# Fitting a minibinder to TraF

The binder covers a patch of the conjugal transfer pilus assembly protein TraF, from Pseudomonadota, where strands form a largely hydrophobic floor. The surrounding helices and loops supply a polar rim rich in arginine.

Target sequence: MQRPVSTVAKRAWLDNRKADRDAVLTNLSQRYGLFYFFAQSCGACEVFSPILRSVADSHRMAVMAVSMDGGPSRDFPRYVVDSGQRARMGISGNETPALVLFDTATRKTIPVGYGILSADEIMERIFTLTNTKVGSDY

Starting binder, 88 residues: SPKELEELYLELEQADDDDEDVGEPFEYILLFLEARLEILARAREEDGDEEAKEEIRKYRKLYEKFKKKLEKHGVKNGTFEIKEKEEQ

Predicted complex (target, then binder):
């Protein structure tokens, strides 16, 4: 009977993929960080900040939180205030929340996304931007 | 990683002190180091991990090196203002 064995193998395969993703992101966190542009006045930021905090804490990823209006975030009590750095990174506009990948080796910044991203979406976009394959050839 | 950042520091330590291109990239690295120290401290509280304690020592040493170099150059193109909520 192949189905019962196939079901067990499928579950083990899925568990291995999740573990691989977590390990890969934790390793990338040693080289990459995230600029997080937010504003206290930004309603969507209230929804996104805890998602980002959870991803960062789970994978030890550094988040450089940047306030566009000078106000704080509950999830990021340590922050800096933008003084033109967003524009110099080429991240035009005032959209918040905005997430930007920072590569410490090249010192380049690459946009990850705007608006409310899920945890899975954050991770998959980072894998794409870093040309990282996770547990699958397809 | 601490090793790759140490190598970057050594390259930049050899850079001419009058090279004006140095400041802004170092500000971003300094912010990364601050954020890295914070996330490792949060992980240490949860895990009690001896490796996290050693990594914190390495990153703190690098942070102080980069901070000194940045202060010597002065940042020419605006700097982030660091804010913290006052907590006692």
């Amino acid at each position: 009977m192949q189905r019962p064995v196939s079901t067990v193998a499928k579950r083990a395969w899925l568990d291995n993929r999740k573990a691989d993703r977590d390990a890969v992101l934790t390793n990338l966190s040693q080289r990459y960080g995230l600029f997080y542009f937010f504003a206290q006045s930004c309603g969507a930021c209230e929804v996104f900040s805890p998602i980002l905090r959870s991803v960062a804490d789970s994978h030890r990823m550094a988040v450089m939180a940047v306030s566009m209006d000078g106000g704080p975030s509950r999830d990021f009590p340590r922050y800096v205030v933008d003084s033109g750095q967003r524009a110099r990174m080429g991240i035009s506009g005032n959209e918040t929340p905005a997430l930007v990948l920072f590569d410490t080796a090249t010192r380049k910044t690459i946009p990850v996304g705007y608006g409310i991203l899920s945890a899975d979406e954050i991770m998959e976009r980072i894998f794409t931007l870093t040309n990282t394959k996770v547990g699958s050839d397809y | 990683s601490p090793k790759e950042l140490e190598e970057l520091y050594l390259e930049l330590e050899q850079a001419d002190d009058d090279d004006e291109d140095v400041g802004e990239p170092f500000e971003y690295i300094l912010l990364f180091l601050e954020a890295r120290l914070e996330i490792l401290a949060r992980a240490r509280e949860e895990d009690g991990d001896e490796e996290a304690k050693e990594e914190i020592r390495k990153y703190r040493k690098l942070y102080e090196k980069f901070k000194k170099k940045l202060e010597k150059h002065g940042v020419k193109n605006g700097t982030f203002e660091i804010k913290e909520k006052e907590e006692q």

Every structure here is modeled, and every binding outcome is a computed prediction, not a measurement.

At the start, the binder's second helix lays Y28, I29, L31, F32 and A35 across a floor that includes target F35, A62, M64 and F102. At the rim, binder E24, R42 and D49 form salt bridges with target R88, D57 and R60, respectively. The binder's tail runs alongside target Y79 to V81. Each variant is made from the running best and compared with it.

## 1. R36->T and I39->L

Bearing R36->T and I39->L, the binder is predicted to bind less strongly. Binder R36 hydrogen-bonds to the backbone of target S29 and R60, which the short threonine fails to do. Leucine keeps isoleucine's contact with target R60 but loses A56, D57 and M61. Either loss could be responsible, and the starting design stays.

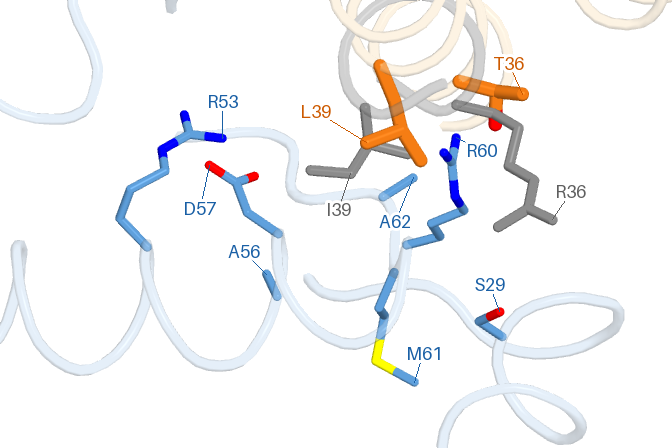
I39->L and R36->T near target S29, D57 and R60, with old side chains gray, new ones orange and target residues blue. Dashes in these pictures mark polar contacts in a single prediction; the text counts only contacts that most of the models share.

## 2. L5->V and D47->E

For L5->V with D47->E, the predicted verdict is an equivalent binder. The original residues only graze target T104 and R60, respectively, and their replacements make no lasting contact. There was probably little to lose, and neither substitution is kept.

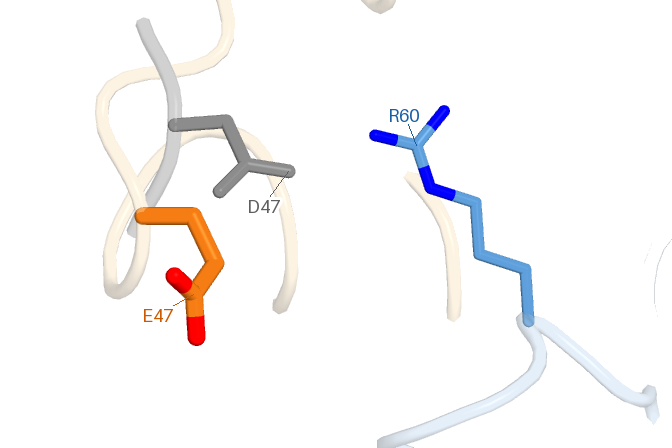
D47->E beside target R60.

## 3. L8->Y and K83->R

In a word, the prediction for L8->Y with K83->R is neutral. Tyrosine settles against target R107, which leucine only brushed. Arginine reproduces lysine's packing with target Y79 and V81, along with a backbone hydrogen bond to Y79 that needs no particular side chain. The starting design stands.

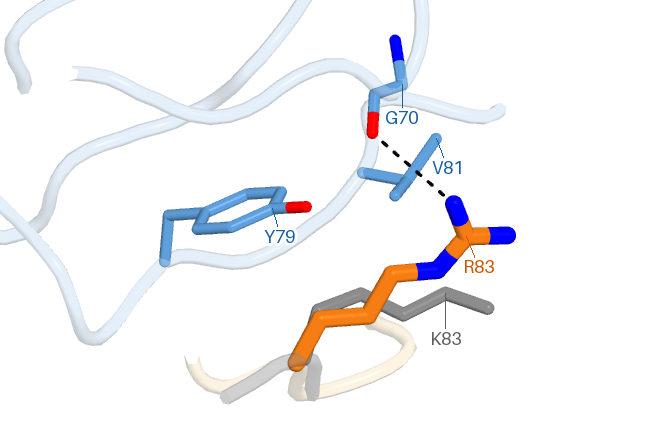
K83->R with target G70, Y79 and V81.

## 4. L8->F and G78->A

The modeled interaction between the target and the L8->F, G78->A variant is essentially unaffected. Again a ring at binder position 8 rests on target R107 with no evident benefit, while alanine loses glycine's faint contact with target Q85. Neither is carried forward.

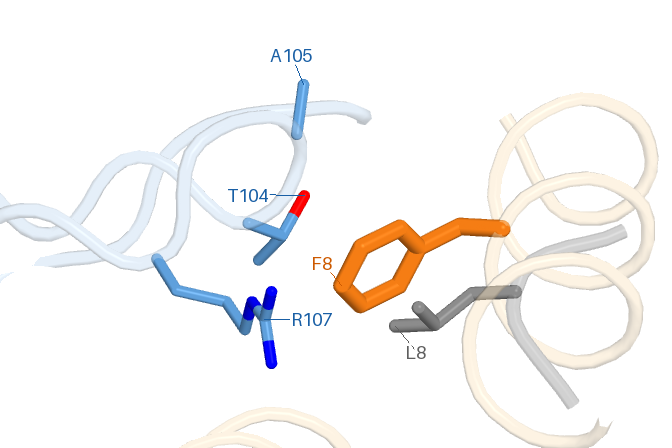
L8->F near target T104, A105 and R107.

## 5. E38->R and E81->W

With E38->R and E81->W, the binder is expected to bind about as strongly as before. The new arginine lies against target R78, though their like charges may offset the added packing. Tryptophan only skims the surface, and its position loses a backbone hydrogen bond to target V81. The running best is unchanged.

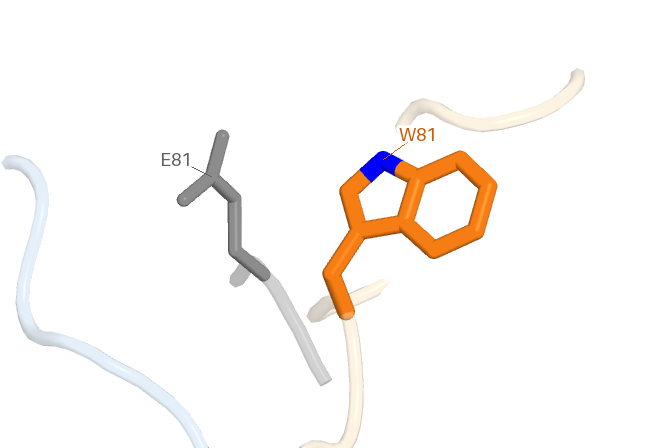
E81->W, with no target residue near enough to draw.

## 6. L8->T and F80->D

The computed verdict on L8->T with F80->D is an improved binder, and it becomes the running best. The direct contacts do not explain this: threonine remains marginal, and aspartate gives up phenylalanine's packing against target F35, V66, V80 and Q85. Elsewhere, binder E11 and E38 gain salt bridges to target R107 and R78, so better charge pairing at the rim may contribute.

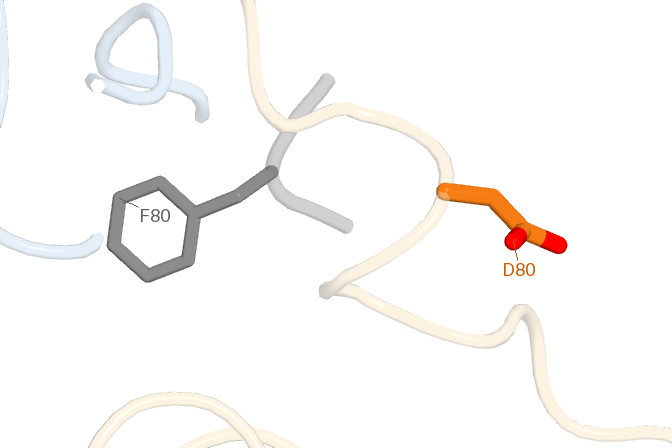
F80->D, with the old binder laid onto the new pose and no target residue near enough to draw.

## 7. E24->F, I29->F and I82->V

Summed up in a word, the prediction for E24->F, I29->F and I82->V is worse, so none is kept. Binder F24 still touches target R88 but cannot form glutamate's salt bridge. Binder F29 spreads from target F102 onto T104 and R107, while V82 retains target V80 and loses R78. The lost charge pair or the added bulk could be at fault.

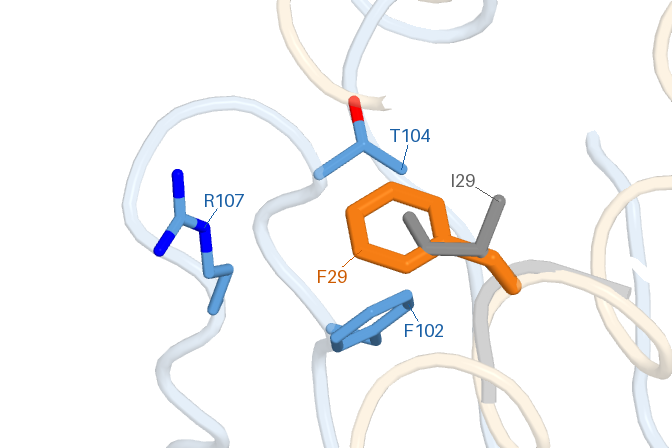
I29->F among target F102, T104 and R107.

## 8. L31->S, F32->Y and T79->D

The predicted interaction with the L31->S, F32->Y, T79->D variant benefits, making this the running best. Tyrosine preserves the ring's seat on the floor, and position 32 gains a hydrogen bond to the backbone of target S29. Aspartate gives a previously idle tail position a salt bridge with target R78. Serine keeps target M64 but lets go of F35. Both new polar contacts are plausible contributors, though their effects cannot be separated here.

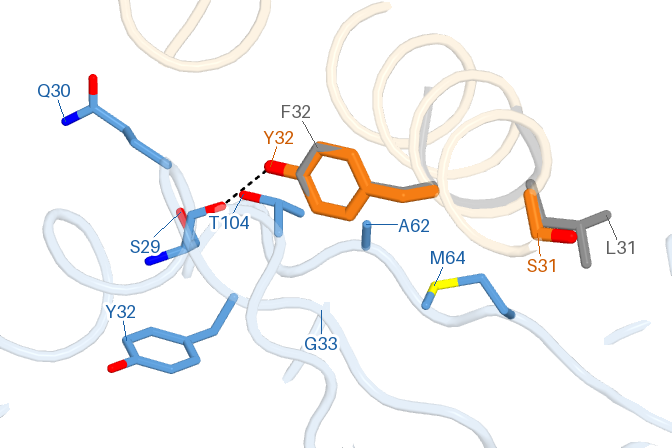
F32->Y and L31->S with target S29, G33, A62, M64 and T104.

## 9. A43->M and E86->L

Carrying A43->M and E86->L, the binder is predicted to bind more weakly, and both are dropped. Methionine meets target R60 as alanine did, and binder position 86 has no stable partner either way. Binder Y32 loses target F102, and binder A35 loses target V63 and M64, suggesting that bulk at 43 may disturb how the helix sits.

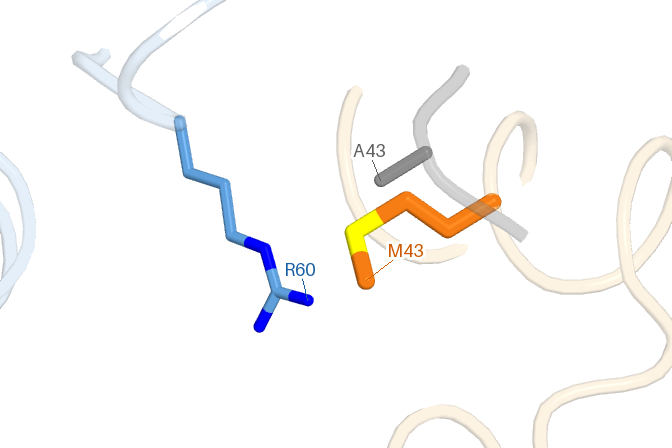
A43->M beside target R60.

## 10. I29->F and R60->M

For the binder substitutions I29->F and R60->M, the predicted verdict is a severely impaired binder, which is set aside. Phenylalanine touches target F102, T104 and R107, just as isoleucine did, but hydrogen bonds from binder S1 and Y32 disappear. The ring may crowd the interface. Binder R60, in the third helix, has no stable target contact before or after substitution, so any effect there is presumably indirect.

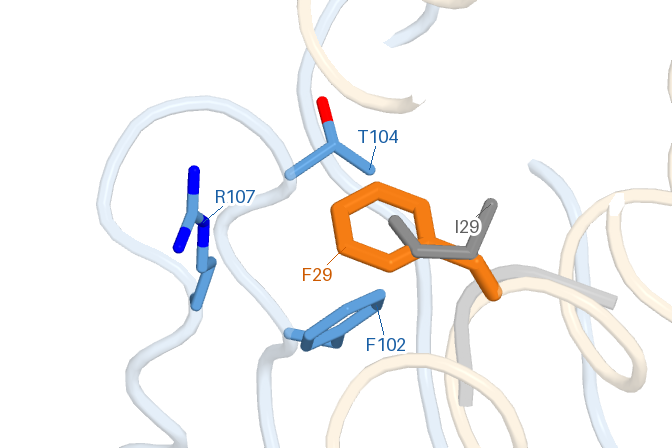
I29->F with target F102, T104 and R107.

## 11. F26->L and E34->K

The one-word prediction for F26->L with E34->K is better, and both join the running best. Leucine gives up phenylalanine's contact with target R107, and lysine loses glutamate's slight touch on target R78. Binder T8 gains a hydrogen bond to the backbone of target T104, but contacts at the substituted positions offer no clear explanation.

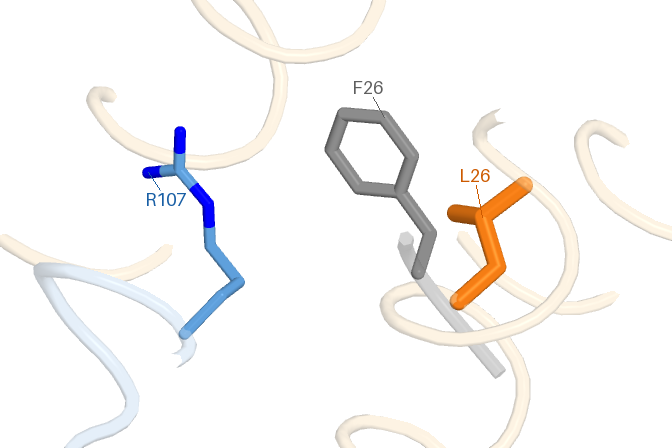
F26->L near target R107.

## 12. S1->G and I56->A

The modeled interaction with the S1->G, I56->A variant suffers greatly, so the running best stays. The binder's first residue loses its backbone hydrogen bond to target Q30, and the pose shifts. Binder position 56, in the third helix, makes no lasting target contact in either form, but shrinking it may loosen the fold that supports the interface.

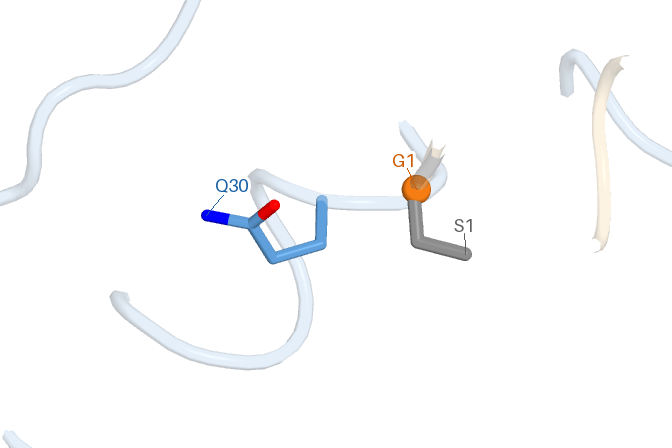
S1->G beside target Q30.

## 13. Y32->F and D49->S

Bearing Y32->F and D49->S, the binder is expected to bind less strongly. Phenylalanine retains most of the floor packing but loses tyrosine's hydrogen bonds to the backbone of target S29 and Q30. Serine forfeits the salt bridge to target R60. This suggests that one or both polar anchors matter, and the running best keeps them.

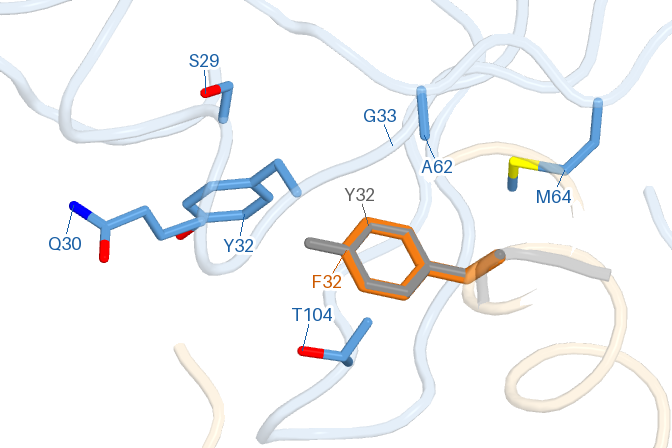
Binder Y32->F with target S29, Q30, Y32, A62 and M64.

## 14. Y28->D and R42->V

The computed verdict on Y28->D with R42->V is a greatly impaired binder, and it is discarded. No reliable pose emerges, so only the old contacts can guide us. Binder Y28 lies against target F35, M89, F102 and T109 and hydrogen-bonds to R88; burying a charge in that mostly oily site would probably be costly. Valine also cannot replace arginine's salt bridge to target D57.

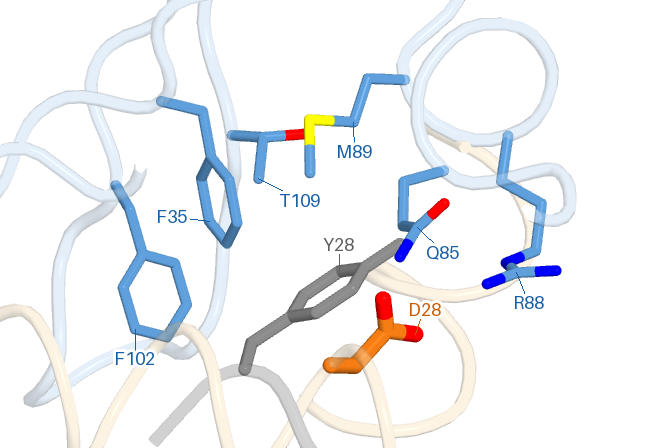
Y28->D laid onto the earlier design's pose, near target F35, R88, M89 and F102.

## 15. L5->E and A43->V

In a word, L5->E with A43->V is predicted to be worse, and neither is retained. Glutamate loses leucine's light touch on target T104, while valine presses more fully against target R60. Hydrogen bonds from binder S1 and T8 vanish. The new charge may unsettle the first helix, or position 43 may again be short of room.

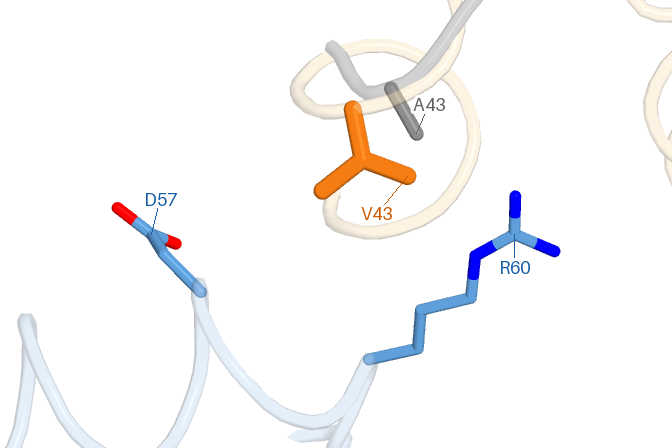
A43->V with target D57 and R60.

## 16. D49->I and E87->V

The predicted interaction with the D49->I, E87->V variant suffers badly, leaving the running best in place. Binder D49 and E87 pair with target R60 and R78, and hydrophobic replacements cannot form those salt bridges. That is a likely cause, although the variant cannot be placed on the target with confidence.

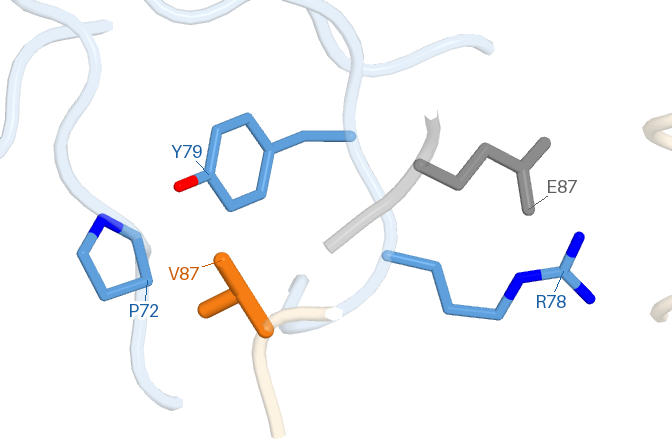
E87->V laid onto the earlier design's pose, near target P72, R78 and Y79.

## 17. Y28->L, I29->F and A43->M

With Y28->L, I29->F and A43->M, the binder is predicted to bind far more weakly, and all three are rejected. Leucine removes the hydroxyl available to target R88, while the others add bulk where the binder faced target F102, R107 and R60. The new contacts are unknown because the pose is uncertain, but both enlargements have appeared in earlier setbacks.

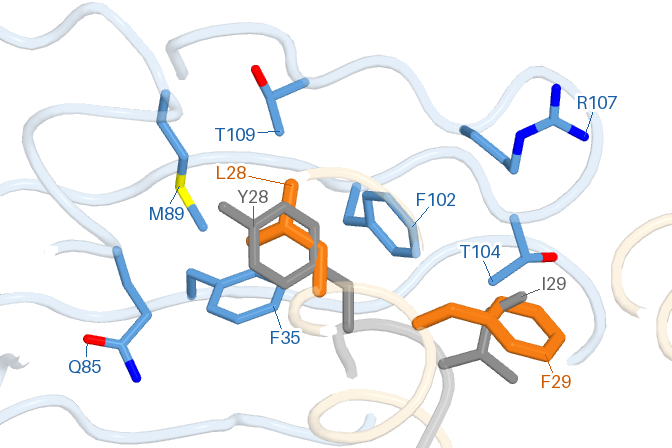
Y28->L and I29->F with target F35, M89, F102 and R107.

## 18. Y28->L and I39->V

For Y28->L with I39->V, the predicted verdict is an equivalent binder, so the running best holds. Leucine keeps target F35 and F102 while losing M89, T109 and the hydrogen bond to R88. Valine keeps target R60 but loses D57. This tolerance points toward I29->F or A43->M as the trouble in variant 17, and more tentatively toward R36->T in variant 1.

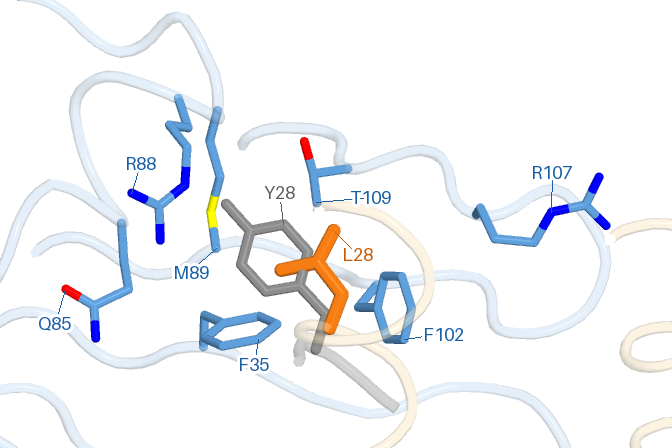
Y28->L among target F35, R88, M89, F102 and T109.

## What TraF wants from a binder

The overall best is variant 11, which carries L8->T, F26->L, L31->S, F32->Y, E34->K, T79->D and F80->D. Its interface is confidently modeled, and it is predicted to bind far better than the start.

Final sequence: SPKELEETYLELEQADDDDEDVGEPLEYILSYLKARLEILARAREEDGDEEAKEEIRKYRKLYEKFKKKLEKHGVKNGDDEIKEKEEQ

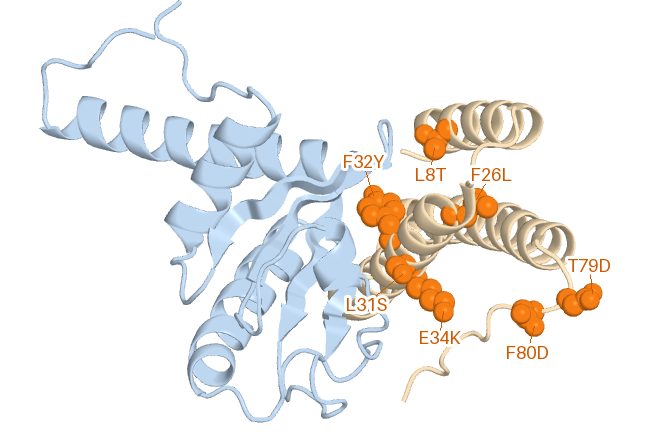
The final complex, with the target pale blue, the binder pale orange and side chains that differ from the start as orange spheres.

Because substitutions always came in groups, preferences at single positions are inferences. On the floor, the predictions favor a hydrophobic residue at binder position 28, tyrosine or leucine, against target F35 and F102. They favor isoleucine at 29 and tyrosine at 32, whose ring packs while its hydroxyl can reach the target backbone.

At the rim, they favor keeping binder R36 for hydrogen bonds to the target backbone and binder R42 opposite target D57, with isoleucine or valine at 39. Acidic residues at binder positions 11, 24, 49 and 87 complement target R107, R88, R60 and R78, respectively.

The predictions argue against making the acids at 24, 49 and 87 uncharged, putting a charge at 28, enlarging 29 or 43, and disturbing the binder's first residue or supporting third helix.